# Mutating a nanobody against a Streptomyces anti-sigma factor antagonist

The starting design is a nanobody with no reliably predicted position on its target, an anti-sigma factor antagonist from an unclassified Streptomyces. All structures and binding effects here are computed, not measured.

Target: MSSNVAQENVTDGPDGLVAVTTVTGDLDAGTAPAVYRRALQAISRSPLLVLDLAGTTFCDSSGFNALLRLRRRAEESGGHVALAGPPAQVTRLLTLTGGNVIFPVYSDVAEARAGLLSRAGT

Starting nanobody: QVQLVESGGGLVQAGGSLRLSCAASGSISNIIAMGWYRQAPGKQRELVATILRNGKPFYADSVKGRFTISRDNAKNTVYLQMNSLKPEDTAVYYCRHSRLRGSGSVSYWGQGTQVTVSS

A model of the two together, with the target as the first chain:
């Protein structure tokens, strides 16, 4: 006879309510397509996405446009995107472009996860 | 302790419909998501649909437009209306409720209900 007790799970993996996609290196015209595709795959499996930017070395306007497309695509499916740990250059770009108003931005992945989950709870 | 009880699965012809229900027994504080996952033989479990506490639904691309998730908060119950079913929808469907814990979430899973779509 099967157990009726639901199994408690901490969800950091593919079954997670919050998926994490990591960016390393430059986020520009040459790299943005691959980052975008990986993030879309994550959104297909999770309603909430953290884009971890801590390893990003540089982001230009092409990179930022890819983030905007990702946000739009996620919202079309009912999902949400947050940014975690942007380094100084990326933070300046977000401020200059208004991206810091468009995206929820957090200091690290743990805070971004908590922030997205809090938004889902309100 | 919390139990999730699924119902509504079964055998149906392609093009048909089924409605799954999942009720939680007991108290779960800080629920932020209720939803459905499925696992076909030889495949990994995949998200089908989730409804967030704020009422916003999320659907996998493969079911969007055919499936509708809804909930009854008074009964702590989540529903999945599955229309225009295809043989590819054949799987064990699992109910999931998620709640906040620290900086993340924890989930409760049902035992699963079989959905079989014949051609």
């Amino acid at each position: 006879m099967s157990s009726n007790v639901a199994q408690e799970n901490v969800t950091d993996g593919p079954d997670g309510l919050v998926a994490v996609t990591t960016v390393t290196g430059d986020l520009d015209a040459g790299t943005a397509p691959a980052v975008y595709r990986r993030a879309l795959q994550a959104i297909s499996r999770s309603p909430l996405l953290v884009l971890d930017l801590a390893g990003t070395t540089f982001c230009d306007s092409s990179g930022f446009n890819a983030l905007l497309r990702l946000r739009r695509r996620a919202e079309e499916s009912g999902g949400h995107v947050a940014l975690a740990g942007p380094p100084a250059q990326v933070t300046r770009l977000l401020t200059l472009t208004g991206g810091n108003v468009i995206f929820p931005v957090y200091s690290d992945v743990a805070e971004a996860r908590a922030g997205l989950l809090s938004r889902a709870g309100t | 302790q919390v139990q999730l009880v699924e119902s509504g699965g079964g055998l149906v012809q392609a093009g048909g419909s089924l409605r799954l229900s999942c009720a939680a027994s007991g108290s779960i504080s800080n629920i932020i998501a209720m939803g459905w996952y499925r696992q076909a033989p030889g495949k990994q479990r995949e998200l089908v649909a989730t409804i967030l506490r704020n009422g916003k639904p999320f659907y996998a691309d493969s079911v969007k437009g055919r499936f509708t998730i809804s909930r009854d908060n008074a009964k702590n119950t989540v529903y999945l209306q599955m229309n225009s079913l295809k043989p590819e929808d054949t799987a064990v469907y699992y109910c999931r409720h998620s709640r906040l814990r620290g900086s993340g979430s924890v989930s409760y899973w049902g035992q699963g209900t079989q959905v079989t779509v014949s051609s």

Numbering runs sequentially along each chain, without an antibody scheme. Each candidate mutates the parent, the best design so far, and is compared with it.

## S107R

Problem: Ser107, in the nanobody's CDR3 loop, has no dependable contacts. What does a long, positive arginine do there?

Solution: Computed binding goes down. The placement stays uncertain, so no contact explains why.

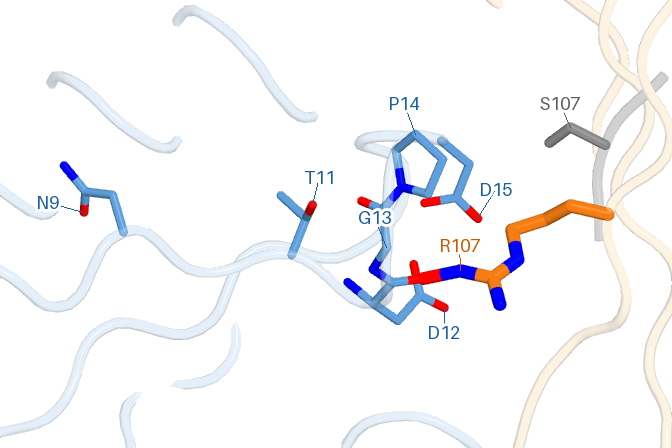
S107R near target Asn9, Asp12 and Asp15, with the old side chain gray, the new one orange and target residues blue. Here and below, any dashes link polar atoms that lie close in one sampled model; the text follows the consensus of the predictions, so the two can differ.

## N54D/K56S

Problem: Asn54 and Lys56, in CDR2, have no established partners. How does adding an acid and removing a positive charge play out?

Solution: The pair is expected to reduce affinity. The more negative loop still finds no clear docking site.

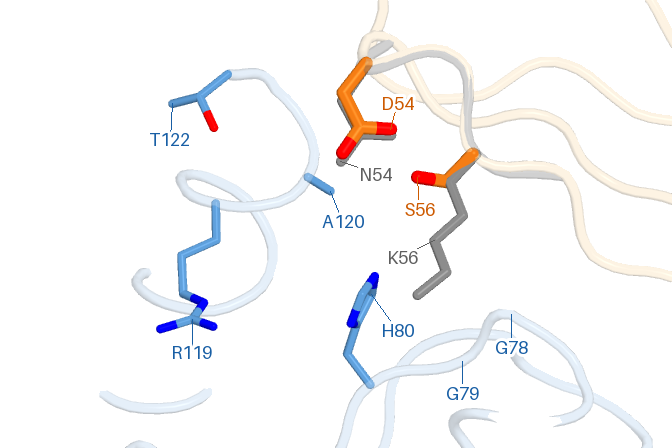
N54D/K56S near target His80, Arg119 and Thr122.

## N54D/L100F

Problem: What if the same aspartate accompanies an aromatic ring replacing CDR3's Leu100, whose contacts are also unknown?

Solution: This candidate is less likely to bind, by the model, and its position remains unresolved.

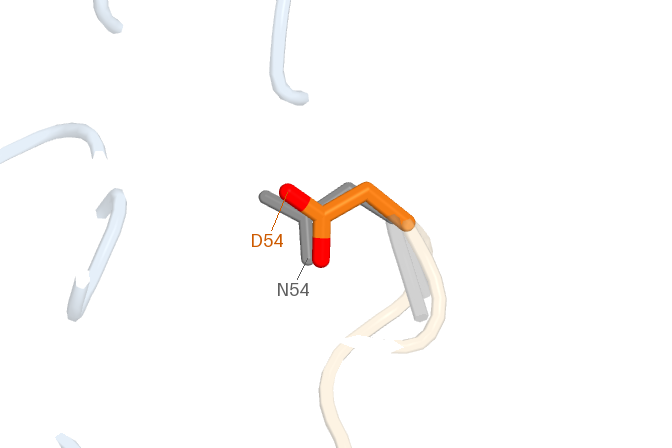
N54D, with the old binder laid onto the new pose and no target residue close enough to draw.

## L100F

Problem: Leu100 still has no defined partner. How does phenylalanine fare alone?

Solution: Computed binding falls, again without a trustworthy placement. Extra hydrophobic bulk here seems insufficient to anchor the nanobody.

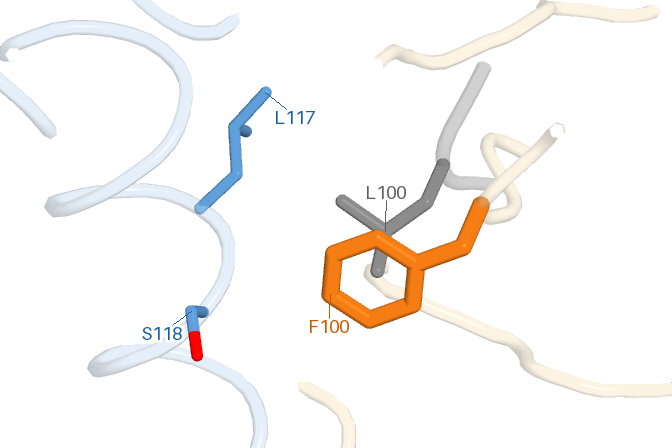
L100F near target Leu117 and Ser118.

## F58I/L100K

Problem: Neither CDR2's Phe58 nor Leu100 has known contacts. What follows from trading one's ring for a branched chain and charging the other?

Solution: Predicted affinity drops. With the docking still uncertain, neither mutation can be singled out.

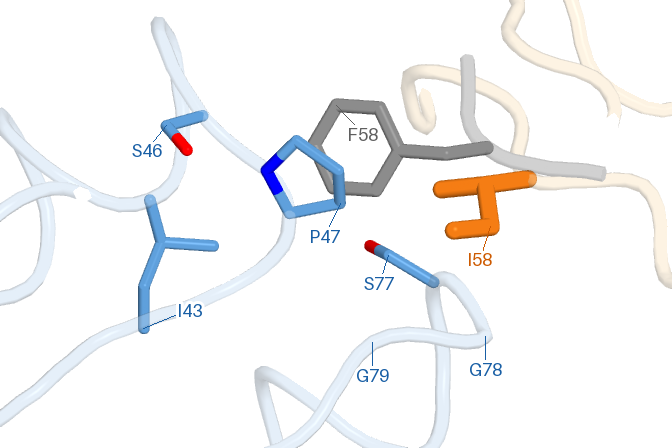
F58I near target Ile43, Pro47 and Ser77.

## L52Y

Problem: CDR2's Leu52 has no assigned neighbors on the target. Does a hydroxyl-bearing ring suit this position?

Solution: By the model, binding is less likely. No reliable interface emerges to explain it, and the starting design remains the parent.

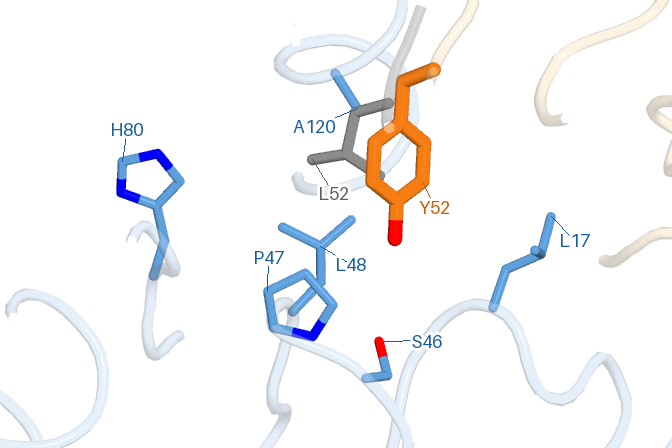
L52Y near target Pro47, Leu48 and Ala120.

## S105T

Problem: CDR3's Ser105 has no settled contacts. What difference does one added methyl group make?

Solution: Computed binding rises sharply, and S105T is carried forward. The nanobody now docks convincingly, with Thr105 hydrogen-bonding to target Asp12 and resting against target Leu117. Its hydroxyl and methyl plausibly suit this mixed polar and greasy spot, though that hardly explains so large an effect.

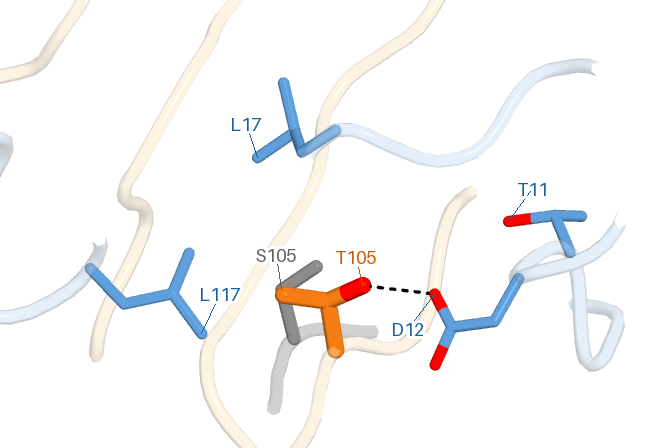
S105T near target Asp12, Leu17 and Leu117.

## L52I/Y59M

Problem: In CDR2, Leu52 touches target Ala120, and Tyr59 shares a main-chain hydrogen bond with target Ser77. How do isoleucine and methionine compare?

Solution: They are expected to reduce affinity. Ile52 adds target Pro47 and Leu48, but Met59 only grazes Ser77. Despite some new contacts elsewhere, the nanobody's Arg45 loses its salt bridge to target Asp15, and its Ile32 leaves Ala120. The binder may have shifted, since methionine has the same backbone groups as tyrosine.

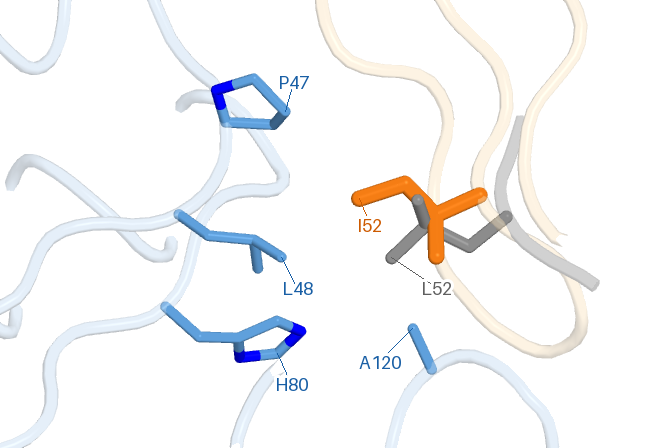
L52I near target Pro47, Leu48 and Ala120.

## F58D/S107R

Problem: Phe58 lies against target Ile43, Pro47 and Ser77 through Gly79, while Ser107's backbone bonds to that of target Asn9. What happens when both become charged?

Solution: Computed binding plunges, and the docking becomes unreliable. Aspartate is probably a poor match for Phe58's largely nonpolar patch, but S107R, unfavorable earlier, may share the blame.

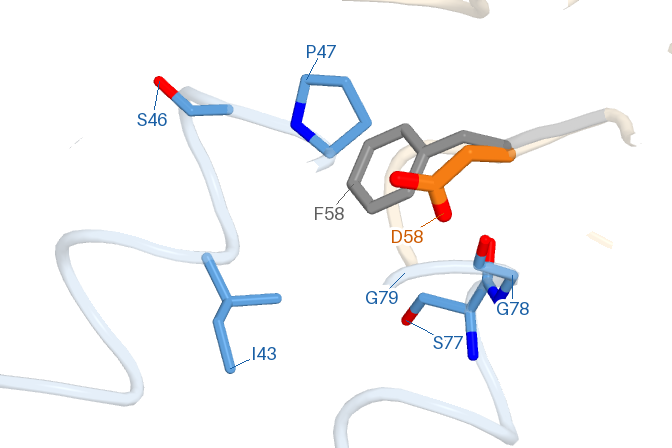
F58D near target Ile43, Pro47 and Ser77, with the variant laid onto the earlier design's pose.

## L52F/R53K

Problem: Leu52 touches target Ala120, and its neighbor Arg53 meets target Gly121. What do a ring and a different positive side chain bring?

Solution: The pair is expected to enhance affinity and joins the parent. Phe52 spans target Pro47, Leu48 and Ala120, while Lys53 keeps Gly121. The nanobody's Leu47 also reaches Pro47, though its Lys56 loosens from target His80. Phenylalanine may fill this hydrophobic site well, but Ile52 reaches the same residues and tyrosine fares poorly in the starting design, so the credit stays with the pair.

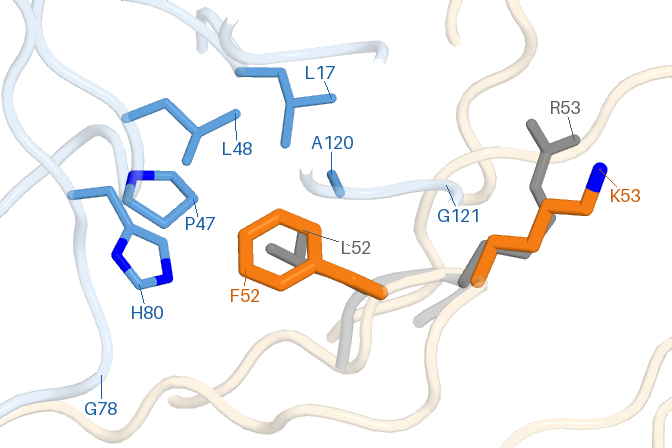
L52F/R53K near target Pro47, Leu48, Ala120 and Gly121.

## F52L/L100Y

Problem: Phe52 covers target Pro47, Leu48 and Ala120, and Leu100 leans on target Leu117. What comes of restoring Leu52 while placing tyrosine at 100?

Solution: The candidate is much less likely to bind, by the model, and no longer docks reliably. An earlier parent docks with Leu52, so suspicion leans toward the bulkier Tyr100, although it is not tested alone.

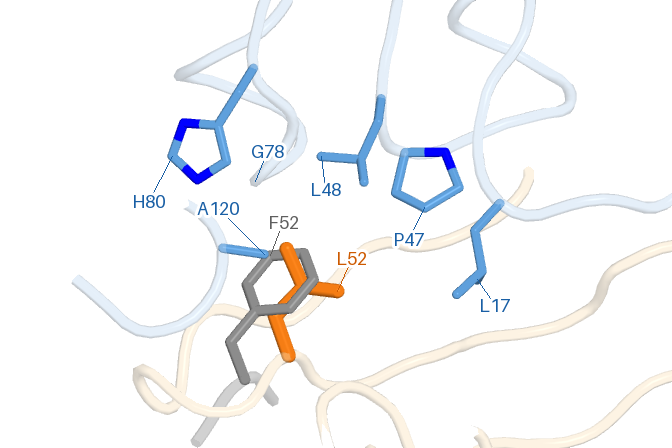
F52L near target Pro47, Leu48 and Ala120.

## F58H

Problem: Phe58 contacts target Ile43, Pro47 and Ser77 through Gly79. How does a smaller, polar ring behave there?

Solution: Predicted affinity falls steeply. His58 gains a hydrogen bond to Ser77's backbone but loses Ile43 and Gly79. Broad hydrophobic coverage apparently matters more here than the added bond.

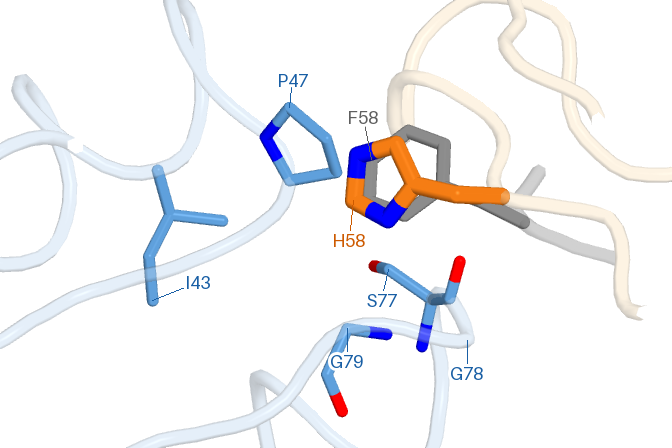
F58H near target Ile43, Pro47, Ser77 and Gly79.

## P57R/T105S

Problem: CDR2's Pro57 skims target Ser77 and Gly78, and Thr105 now contacts only target Leu117. What results from arginine at 57 and a return to serine at 105?

Solution: Computed binding goes up, and both mutations are kept. Arg57 and Ser105 touch the same residues as their predecessors, so the contacts do not explain the gain. Threonine is evidently dispensable in this background.

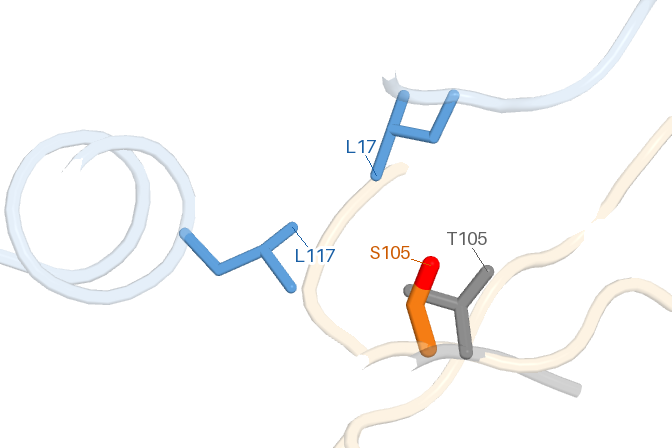
T105S near target Leu17 and Leu117.

## K56R/S103W

Problem: Lys56 brushes target His80, while CDR3's Ser103 lightly touches target Arg113, Ala114 and Leu117. How do larger side chains fare at these fringes?

Solution: The model makes binding less likely. Yet Arg56 hydrogen-bonds to His80 and the backbone of target Gly78, Trp103 settles against Ala114, and the nanobody's Ser107 gains a backbone bond to target Asp12. These added contacts leave the decline unexplained.

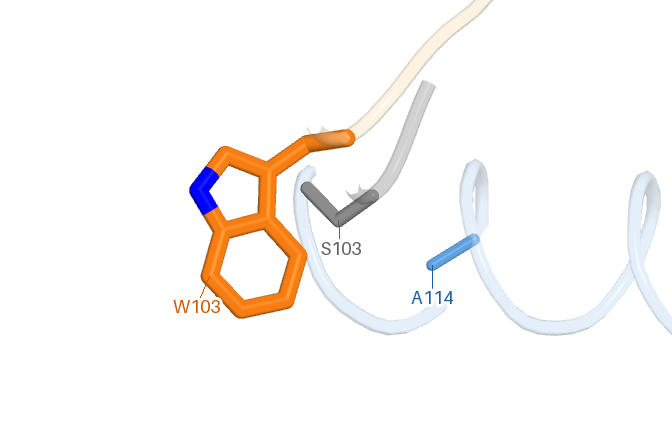
S103W near target Ala114.

## A33F/S105Y

Problem: CDR1's Ala33 touches target Leu17, and Ser105 touches target Leu117. What happens when both become aromatic?

Solution: Affinity is expected to fall greatly. Phe33 adds target Pro47, while Tyr105 contacts and hydrogen-bonds to target Asn9 and Leu17. However, the nanobody's Tyr37 loses its bonds to the backbones of target Asp15 and Arg45, and its Ile32 slips from target Ala120 to Gly121. The rings may wedge the framework out of position.

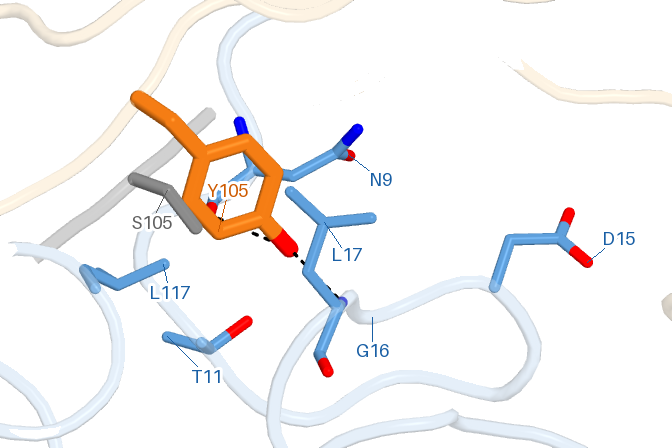
S105Y near target Asn9, Leu17 and Leu117.

## The resulting design

The best design comes from the P57R/T105S candidate and differs from the start by L52F/R53K/P57R. It docks convincingly and is predicted to bind far better.

Final nanobody: QVQLVESGGGLVQAGGSLRLSCAASGSISNIIAMGWYRQAPGKQRELVATIFKNGKRFYADSVKGRFTISRDNAKNTVYLQMNSLKPEDTAVYYCRHSRLRGSGSVSYWGQGTQVTVSS

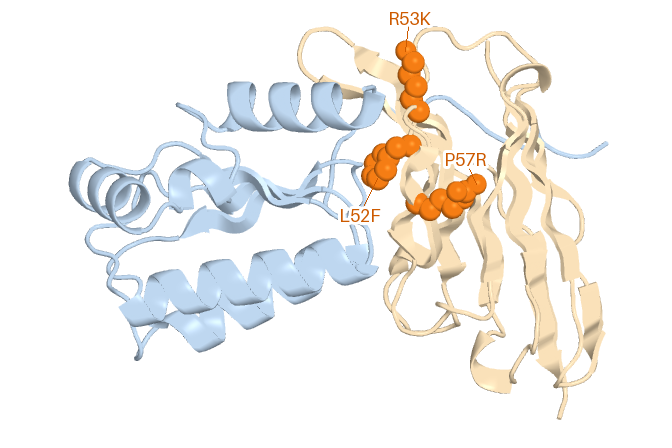
The whole final complex, with the target pale blue, the binder pale orange and side chains that differ from the start as orange spheres.

## What this target wants

The predictions favor hydrophobic CDR2 side chains around target Pro47. The nanobody's Phe58, the best-supported choice, extends toward target Ile43, while its Phe52 bridges to target Leu48 and Ala120. Its Leu100 and a small residue at 105 meet target Leu117, and its compact Ala33 meets target Leu17.

Polar contacts surround these patches, though their individual contributions are untested. Target Asp15 takes a salt bridge from the nanobody's Arg45 and backbone hydrogen bonds from its Tyr37 and Arg96. The nanobody's Asp61 pairs with target Arg73, its Asn54 bonds to the backbones of target Arg119 and Ala120, and its Tyr59 backbone holds target Ser77.

The predictions argue against polar replacements for Phe58, rings or charge at 100, arginine at 107, and enlarging 33 and 105 together. They favor preserving the nanobody's overall fit over adding local contacts.